Mutating a nanobody against a DUF3572 domain-containing protein

The starting design is a 123-residue nanobody (VHH) that sits on a mostly helical surface of its target, a DUF3572 domain-containing protein, chiefly through CDR2 and CDR3. All structures and binding outcomes here are computed, with no experiment behind them.

Target sequence: MPNRRTPNTEESEIIALKALGFLAADPDRLERFLALTGMTPQAIRPLAADPMFLGGVLDHLLSDQTLLLVFAETAGLTPGGIEAARASLPGAANDF

Starting design: QVQLQESGGGLVQAGSSLRLACAATGSVDKIDQMGWYRQAPGKQRGMVAIILRSGKTFYADSVKGRFTISRDNAKNTVYLQMNSLKPEDTATYYCHAERYIRSDGVYSTIDYWGQGTQVTVSS

Computed backbone of the complex, before any changes:
């Protein structure tokens, strides 16, 4: 197994909240996220404190290279840092 | 803690190929991201290609379809295969590695850079 370094959960939740804000700032990006996750816009605010939901936000970005690179640049992060943040939140793909 | 050594640069004609290599030594098990950046005179250093710990790869739009980043974990070496080279690809190419650390509740990075290798593409 690769030696893994991840941010603590609080730092990872902050990164995921920035990602959510990034999506919400563009109606087309937000609409696509809601469509792919099967959510209504009204469901977002109550889930913003849920680490499982926040992991899903990062999964959305990590599945779309162009979106991920734009977010990373805007937030002053790197794709590797975003992947590390995702790994520390519940529901990561390697939970299988 | 990590040292990076590039090789494979040179002077080639447009349309040619080159393969850059970056050998990493030291605390290589802690690296979370590696990649190649380039800087032409008078321009800012820009991302060319990166590879994550998971193996996911990302490319600048200007090199997609022409360049391929890959990794040999047994040799701790990252490669950049550069095909269909153009004069616009002329630059110093730097190997880069990042390690993510937690420091007093702050998410931060330690960055490592190679010395750079020159790639010059003539018409």
């Amino acid at each position: 197994m690769p030696n893994r370094r991840t941010p603590n959960t609080e730092e990872s939740e902050i990164i995921a909240l920035k990602a959510l804000g990034f999506l919400a700032a563009d109606p087309d990006r937000l609409e696509r996220f809601l469509a792919l996750t099967g959510m209504t816009p009204q469901a977002i605010r109550p889930l913003a404190a849920d680490p499982m939901f926040l992991g899903g936000v990062l999964d959305h970005l990590l599945s779309d290279q162009t979106l991920l690179l734009v977010f990373a640049e805007t937030a002053g992060l790197t794709p590797g840092g975003i992947e590390a943040a995702r790994a520390s939140l519940p529901g990561a793909a390697n939970d299988f | 803690q990590v040292q990076l050594q590039e090789s494979g640069g040179g002077l080639v004609q447009a349309g040619s190929s080159l393969r850059l290599a970056c050998a990493a030594t030291g605390s290589v098990d802690k690296i979370d991201q590696m990649g190649w950046y380039r800087q032409a005179p008078g321009k800012q250093r820009g991302m060319v290609a990166i590879i994550l710990r998971s193996g996911k790869t990302f490319y600048a739009d200007s090199v997609k379809g022409r360049f391929t980043i890959s990794r040999d974990n047994a040799k701790n070496t990252v490669y950049l295969q550069m095909n269909s080279l153009k004069p616009e690809d002329t630059a110093t190419y730097y190997c880069h590695a990042e390690r993510y650390i937690r420091s007093d509740g702050v998410y931060s990075t330690i960055d490592y850079w190679g010395q750079g290798t020159q790639v010059t593409v003539s018409s």

Numbering runs sequentially along each chain and follows no antibody scheme. In the binder's CDR2, Ile50, Leu52 and Phe58 gather around target Pro79, while Ser54 and the Tyr59 backbone hydrogen-bond to target Glu83 and Gln65, respectively. In CDR3, Glu98 and Tyr100 hydrogen-bond to target Thr78, Arg102 rests on target Asn8, and Tyr107 lies against target Glu11 and Ile15. Gln33 of CDR1 hydrogen-bonds to the backbone of target Gly80. Each round mutates the best design so far, called the reference.

In round 1, F58Y with Y59G leaves the nanobody a much stronger predicted binder. Binder Phe58 touches target Gln65, Leu68, Leu69 and Pro79. Tyrosine, with its extra hydroxyl, keeps the first two contacts and adds a hydrogen bond to the backbone of target Leu62. Binder position 59 loses its ring but keeps its backbone bond to target Gln65, and the pose shifts. The new hydrogen bond plausibly helps, though the two mutations are not tested apart. This variant becomes the reference.

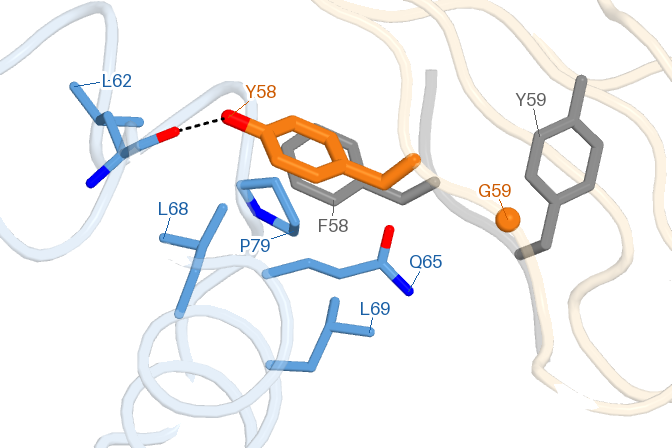
F58Y and Y59G beside target Leu62, Gln65, Leu68, Leu69 and Pro79, with old side chains gray, new ones orange and target residues blue. Each close-up shows one of several predicted models, with close polar atoms joined by dashes; the text follows the consensus of the predictions, so the two can differ.

In round 2, T57L and S103D render the binder far less sticky toward the target in the prediction. In the reference, Thr57 only grazes target Gln65 and Ser103 has no lasting contact, yet the variant cannot be placed reliably. The contacts do not explain the loss.

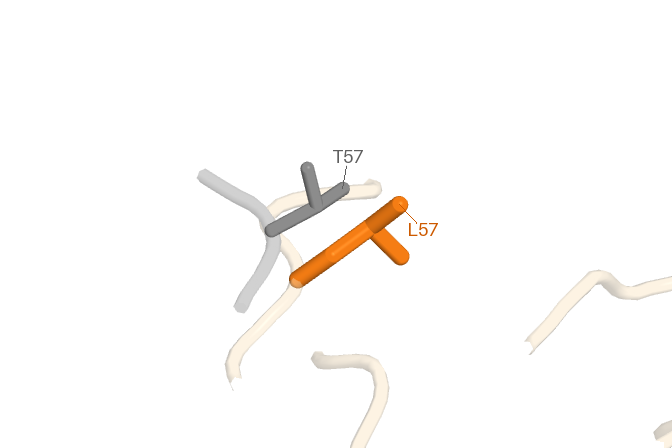
T57L, with no target residue near enough to draw.

In round 3's L52G, S54T and R99D variant, the modelled bond with the target is far weaker than in the reference. No dependable pose emerges. Glycine removes the binder leucine that covers target Pro79 and Glu83, and threonine may crowd the spot where binder Ser54 hydrogen-bonds to that glutamate. Binder Arg99 has no steady partner on the target, but its charge reversal could also contribute.

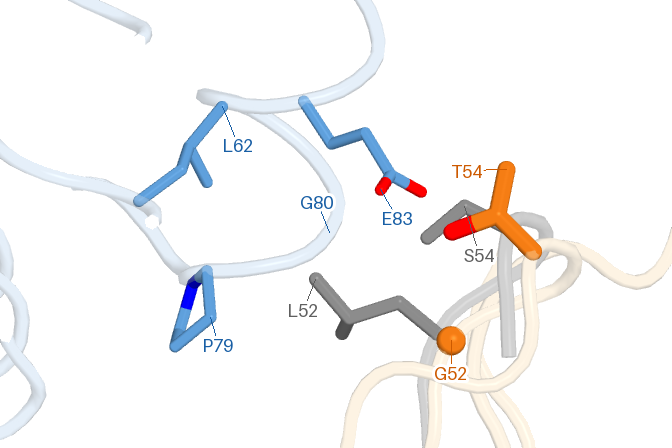
L52G and S54T laid onto the reference pose, with target Leu62, Pro79, Gly80 and Glu83.

The predicted verdict on round 4, Y100I and Y107F, is improved binding. In the reference, Tyr100 rests on target Gly81 and Tyr107 on target Leu77. Afterward, binder Ile100 spans target Gly80, Gly81 and Ala84, while binder Phe107 lies across target Glu11, Ile15, Gly81, Ala84 and Ala85. Glycines and alanines leave a helix surface open to close approach, which probably suits these nonpolar side chains. Both mutations are carried forward.

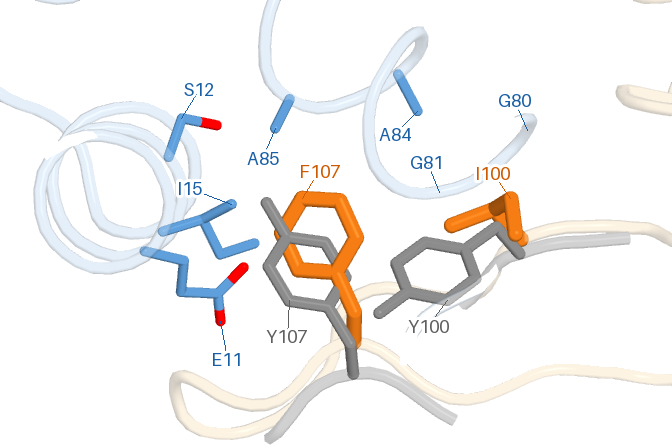
Y100I and Y107F with target Glu11, Ile15, Gly80, Gly81, Ala84 and Ala85.

Round 5 brings K30S, R53K and K56R, and computed binding holds about level. Binder position 30 has no regular contact either way, and position 53 bonds to target Glu83 through its backbone, which lysine preserves. Where binder Lys56 only brushes target Leu62 and Glu83, arginine packs against the first and forms a salt bridge with the second. These contacts bring no net gain, and the reference stays.

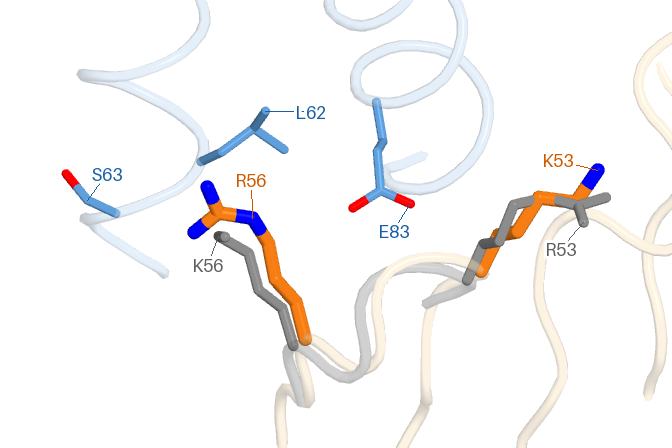
K56R and R53K with target Leu62, Ser63 and Glu83.

For round 6, V28L and V106L, essentially no effect on affinity is expected. Neither residue at binder position 28 engages the target. Binder Leu106 makes a backbone hydrogen bond to target Glu11, which valine only skims, but binder Ile100 loses touch with target Ala84. The changes may offset each other, and neither mutation is kept.

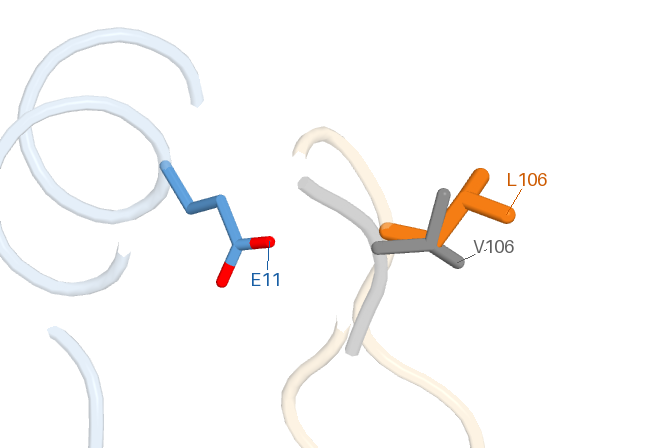
V106L beside target Glu11.

In round 7, I50D and V106I leave a much weaker predicted binder, with no reliable placement on the target. Binder Ile50 lies against target Pro79, and putting a charged aspartate against that nonpolar ring is likely to be costly. V106I is a mild change at a marginal contact with target Glu11, so it seems the lesser suspect, although neither is tested alone.

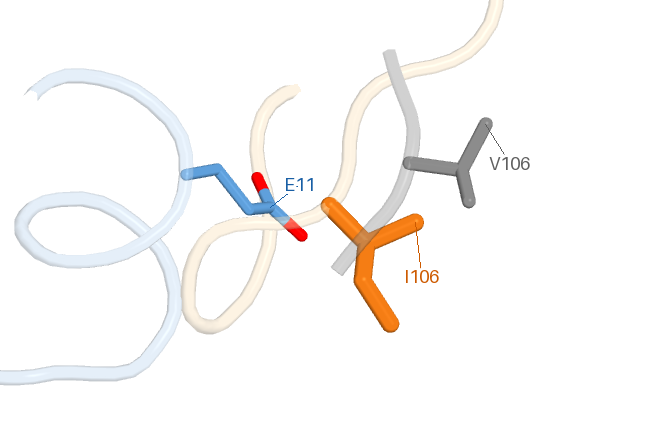
V106I laid onto the reference pose, beside target Glu11.

In round 8, T57E, Y58I and V106L are predicted to render the binder far less sticky. Binder positions 57 and 106 still only graze target Gln65 and Glu11. Binder Ile58 contacts target Gln65, Leu69 and Pro79, giving up tyrosine's contact with target Leu68 and its hydrogen bond to target Leu62. That loss may be the main cost. Binder Met47 now reaches target Leu69 and binder Lys56 bonds to the target's Leu62 backbone, without making up the difference.

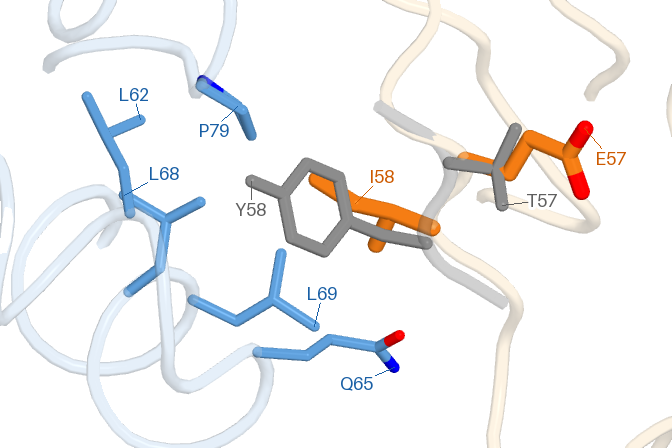
Y58I and T57E with target Leu62, Gln65, Leu68, Leu69 and Pro79.

In round 9's G59A and V106Y variant, the computed bond with the target is weaker than in the reference. Binder Ala59 retains the backbone hydrogen bond to target Gln65, and binder Tyr106 has as little contact with target Glu11 as valine does. The contacts offer no clear cause, and the variant is dropped.

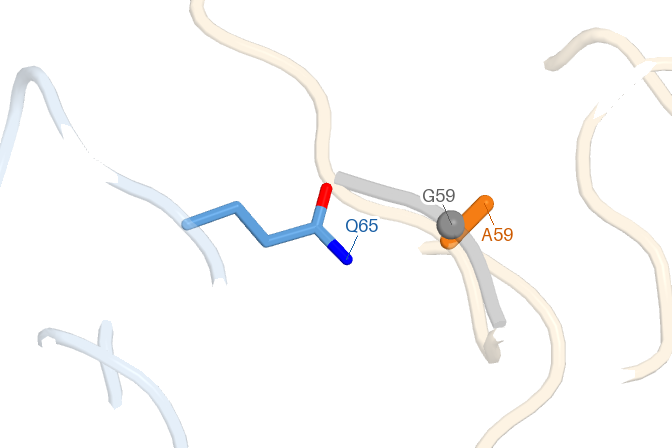
G59A beside target Gln65.

The verdict on round 10, K56R, I101T and I110V, is improved predicted binding. Binder Arg56 replaces lysine's glancing contacts with packing on target Leu62 and a hydrogen bond to its backbone, a good use of a long hydrogen-bond donor. Binder positions 101 and 110 have no steady contact before or after. Since K56R also appears in the neutral round 5, its benefit may depend on its companions, or the CDR3 mutations may act indirectly. All three enter the reference.

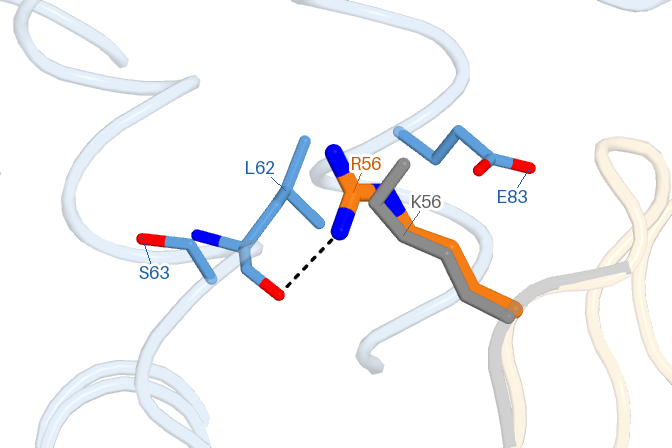
K56R with target Leu62, Ser63 and Glu83.

Round 11 introduces I50V, Y58L and G105A, and modelled binding worsens sharply. The variant finds no convincing pose. Valine shortens the binder side chain that meets target Pro79, leucine cannot supply tyrosine's hydrogen bond to target Leu62, and alanine restricts a CDR3 glycine near target Glu11. Any of these could contribute.

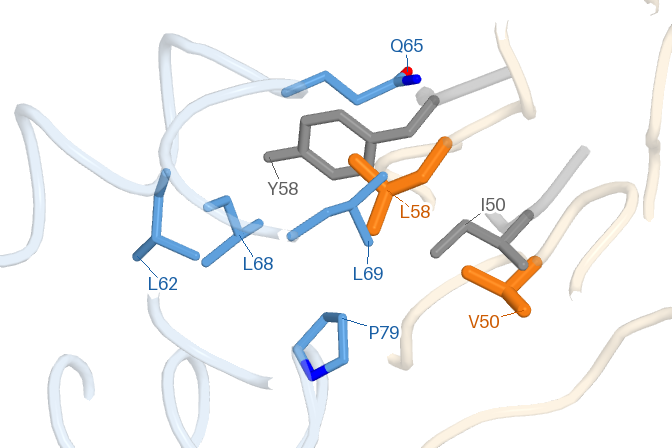
Y58L and I50V with target Leu62, Gln65, Leu68, Leu69 and Pro79.

In round 12, the expected effect of Q33S and G105F on affinity is detrimental. Binder Gln33 packs against target Gly80 and bonds to its backbone, and serine, probably too short to reach, does neither. Binder Phe105 gains a contact with target Pro7 in place of glycine's faint one with target Glu11, but the pair is a net loss and is discarded.

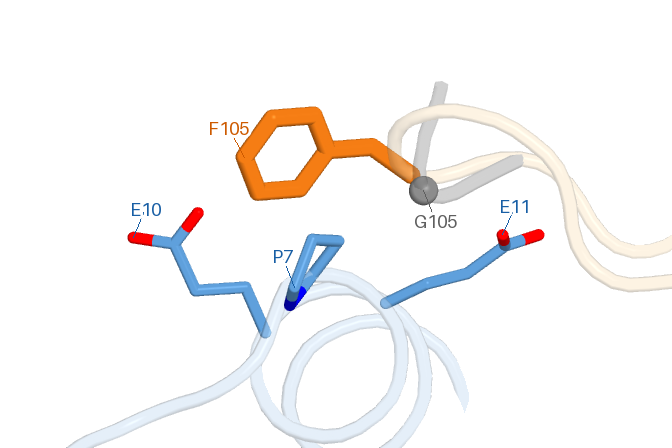
G105F with target Pro7, Glu10 and Glu11.

In round 13, R53Q and F107Q leave a predicted binder about as good as the reference. Binder position 53 again keeps its backbone bond to target Glu83. Binder Gln107 still lies on target Glu11 and Ile15, trading the ring's contacts with target Ala84 and Ala85 for a hydrogen bond to the target's Gly81 backbone. Binder Arg102 also gains a bond to the backbone of target Asn8. Polar contacts seem to compensate for lost packing, and the reference is unchanged.

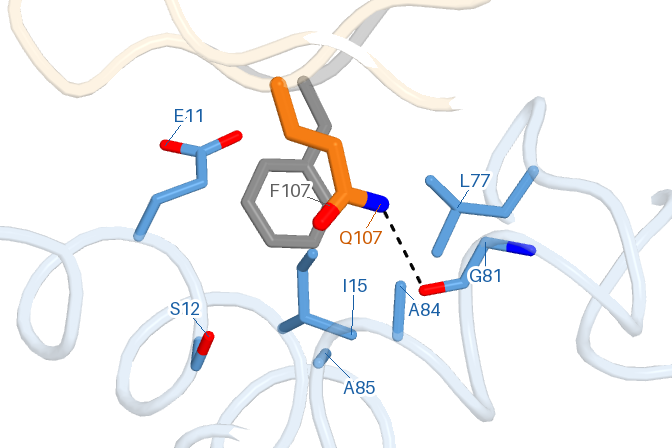
F107Q with target Glu11, Ile15, Leu77, Gly81, Ala84 and Ala85.

In round 14's S54E and I100L variant, predicted binding is far weaker than in the reference. Binder Glu54 still touches target Glu83, but loses serine's hydrogen bonds and sets one acid beside another. Binder Leu100 keeps target Gly81 while losing target Gly80 and Ala84, perhaps because it branches differently from isoleucine. Elsewhere, binder Phe107 exchanges target Glu11 and Ala85 for target Pro7 and Leu77, binder Gln33 stops packing against target Gly80, and binder Lys30 nears the like-charged target Arg5.

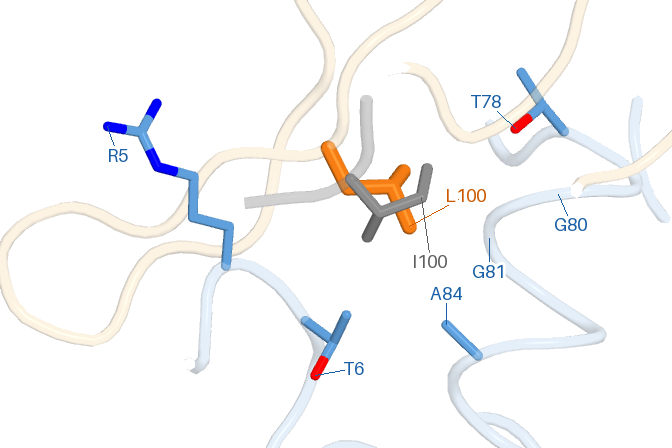
I100L with target Arg5, Thr6, Thr78, Gly80, Gly81 and Ala84.

The computed verdict on round 15, G59P and F107A, is worsened binding. Binder Ala107 loses all of the ring's contacts with target Glu11, Ile15, Ala84 and Ala85, a likely source of the drop. Binder Pro59 keeps the backbone bond to target Gln65, though its rigidity may matter too. The pose shifts, and binder Lys30 comes to rest on target Arg4. Neither mutation is retained.

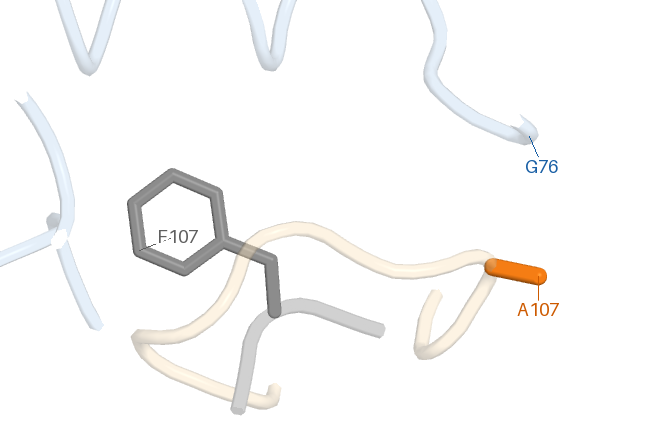
F107A, with the old binder laid onto the new pose, near target Gly76.

Round 16 tries Y58M and R102H, and predicted binding worsens greatly. Binder Met58 touches target Gln65, Leu68 and Pro79 but lacks tyrosine's hydrogen bond to target Leu62. Binder His102 keeps arginine's contact with target Asn8 and adds a hydrogen bond to it, which points to Y58M as the likelier cause.

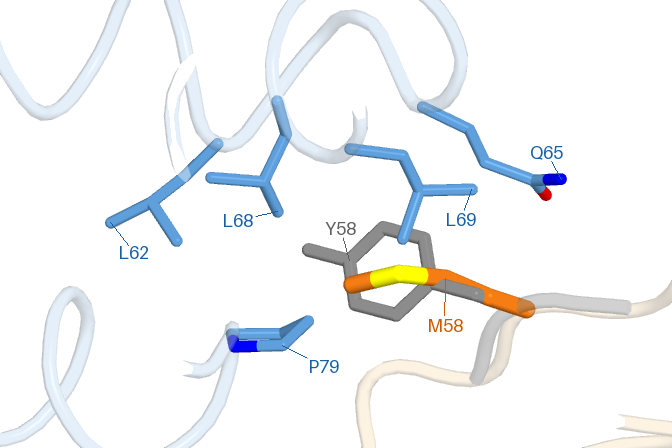
Y58M with target Leu62, Gln65, Leu68, Leu69 and Pro79.

The best design overall is the reference from round 10. It carries K56R, F58Y, Y59G, Y100I, I101T, Y107F and I110V, has a confidently modelled interface, and is predicted to bind far better than the start.

Final design: QVQLQESGGGLVQAGSSLRLACAATGSVDKIDQMGWYRQAPGKQRGMVAIILRSGRTYGADSVKGRFTISRDNAKNTVYLQMNSLKPEDTATYYCHAERITRSDGVFSTVDYWGQGTQVTVSS

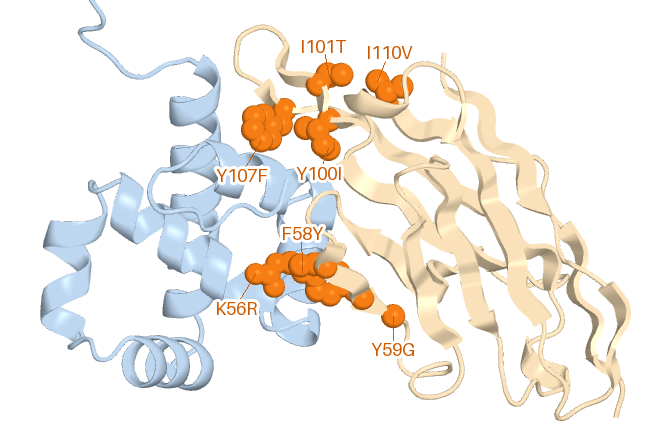
The whole final complex, with the target pale blue, the binder pale orange and the side chains that differ from the start as orange spheres.

Against this target, the predictions favor a CDR2 that combines nonpolar packing with well-placed hydrogen bonds. Binder Ile50 and Leu52 cover target Pro79, the small Ser54 bonds to target Glu83, and binder Arg56 and Tyr58 bond to the backbone of target Leu62. Every variant that replaces Tyr58 fares far worse, though each carries other mutations. Binder positions 53 and 59 bond through their backbones: the first tolerates lysine or glutamine, while glycine is favored at the second.

In the other loops, the predictions favor binder Gln33 reaching target Gly80, Ile100 on the target's glycine- and alanine-rich helix, and a side chain at 107 large enough to cover target Glu11 and Ile15, either phenylalanine or glutamine. Binder Glu98 and Arg102 complete the interface at target Thr78 and Asn8. Judging from mutations made in combination, the things to avoid are acids facing target Pro79 or Glu83, leucine at binder position 100, loss of the tyrosine at 58, and very short side chains at 33, 52 or 107.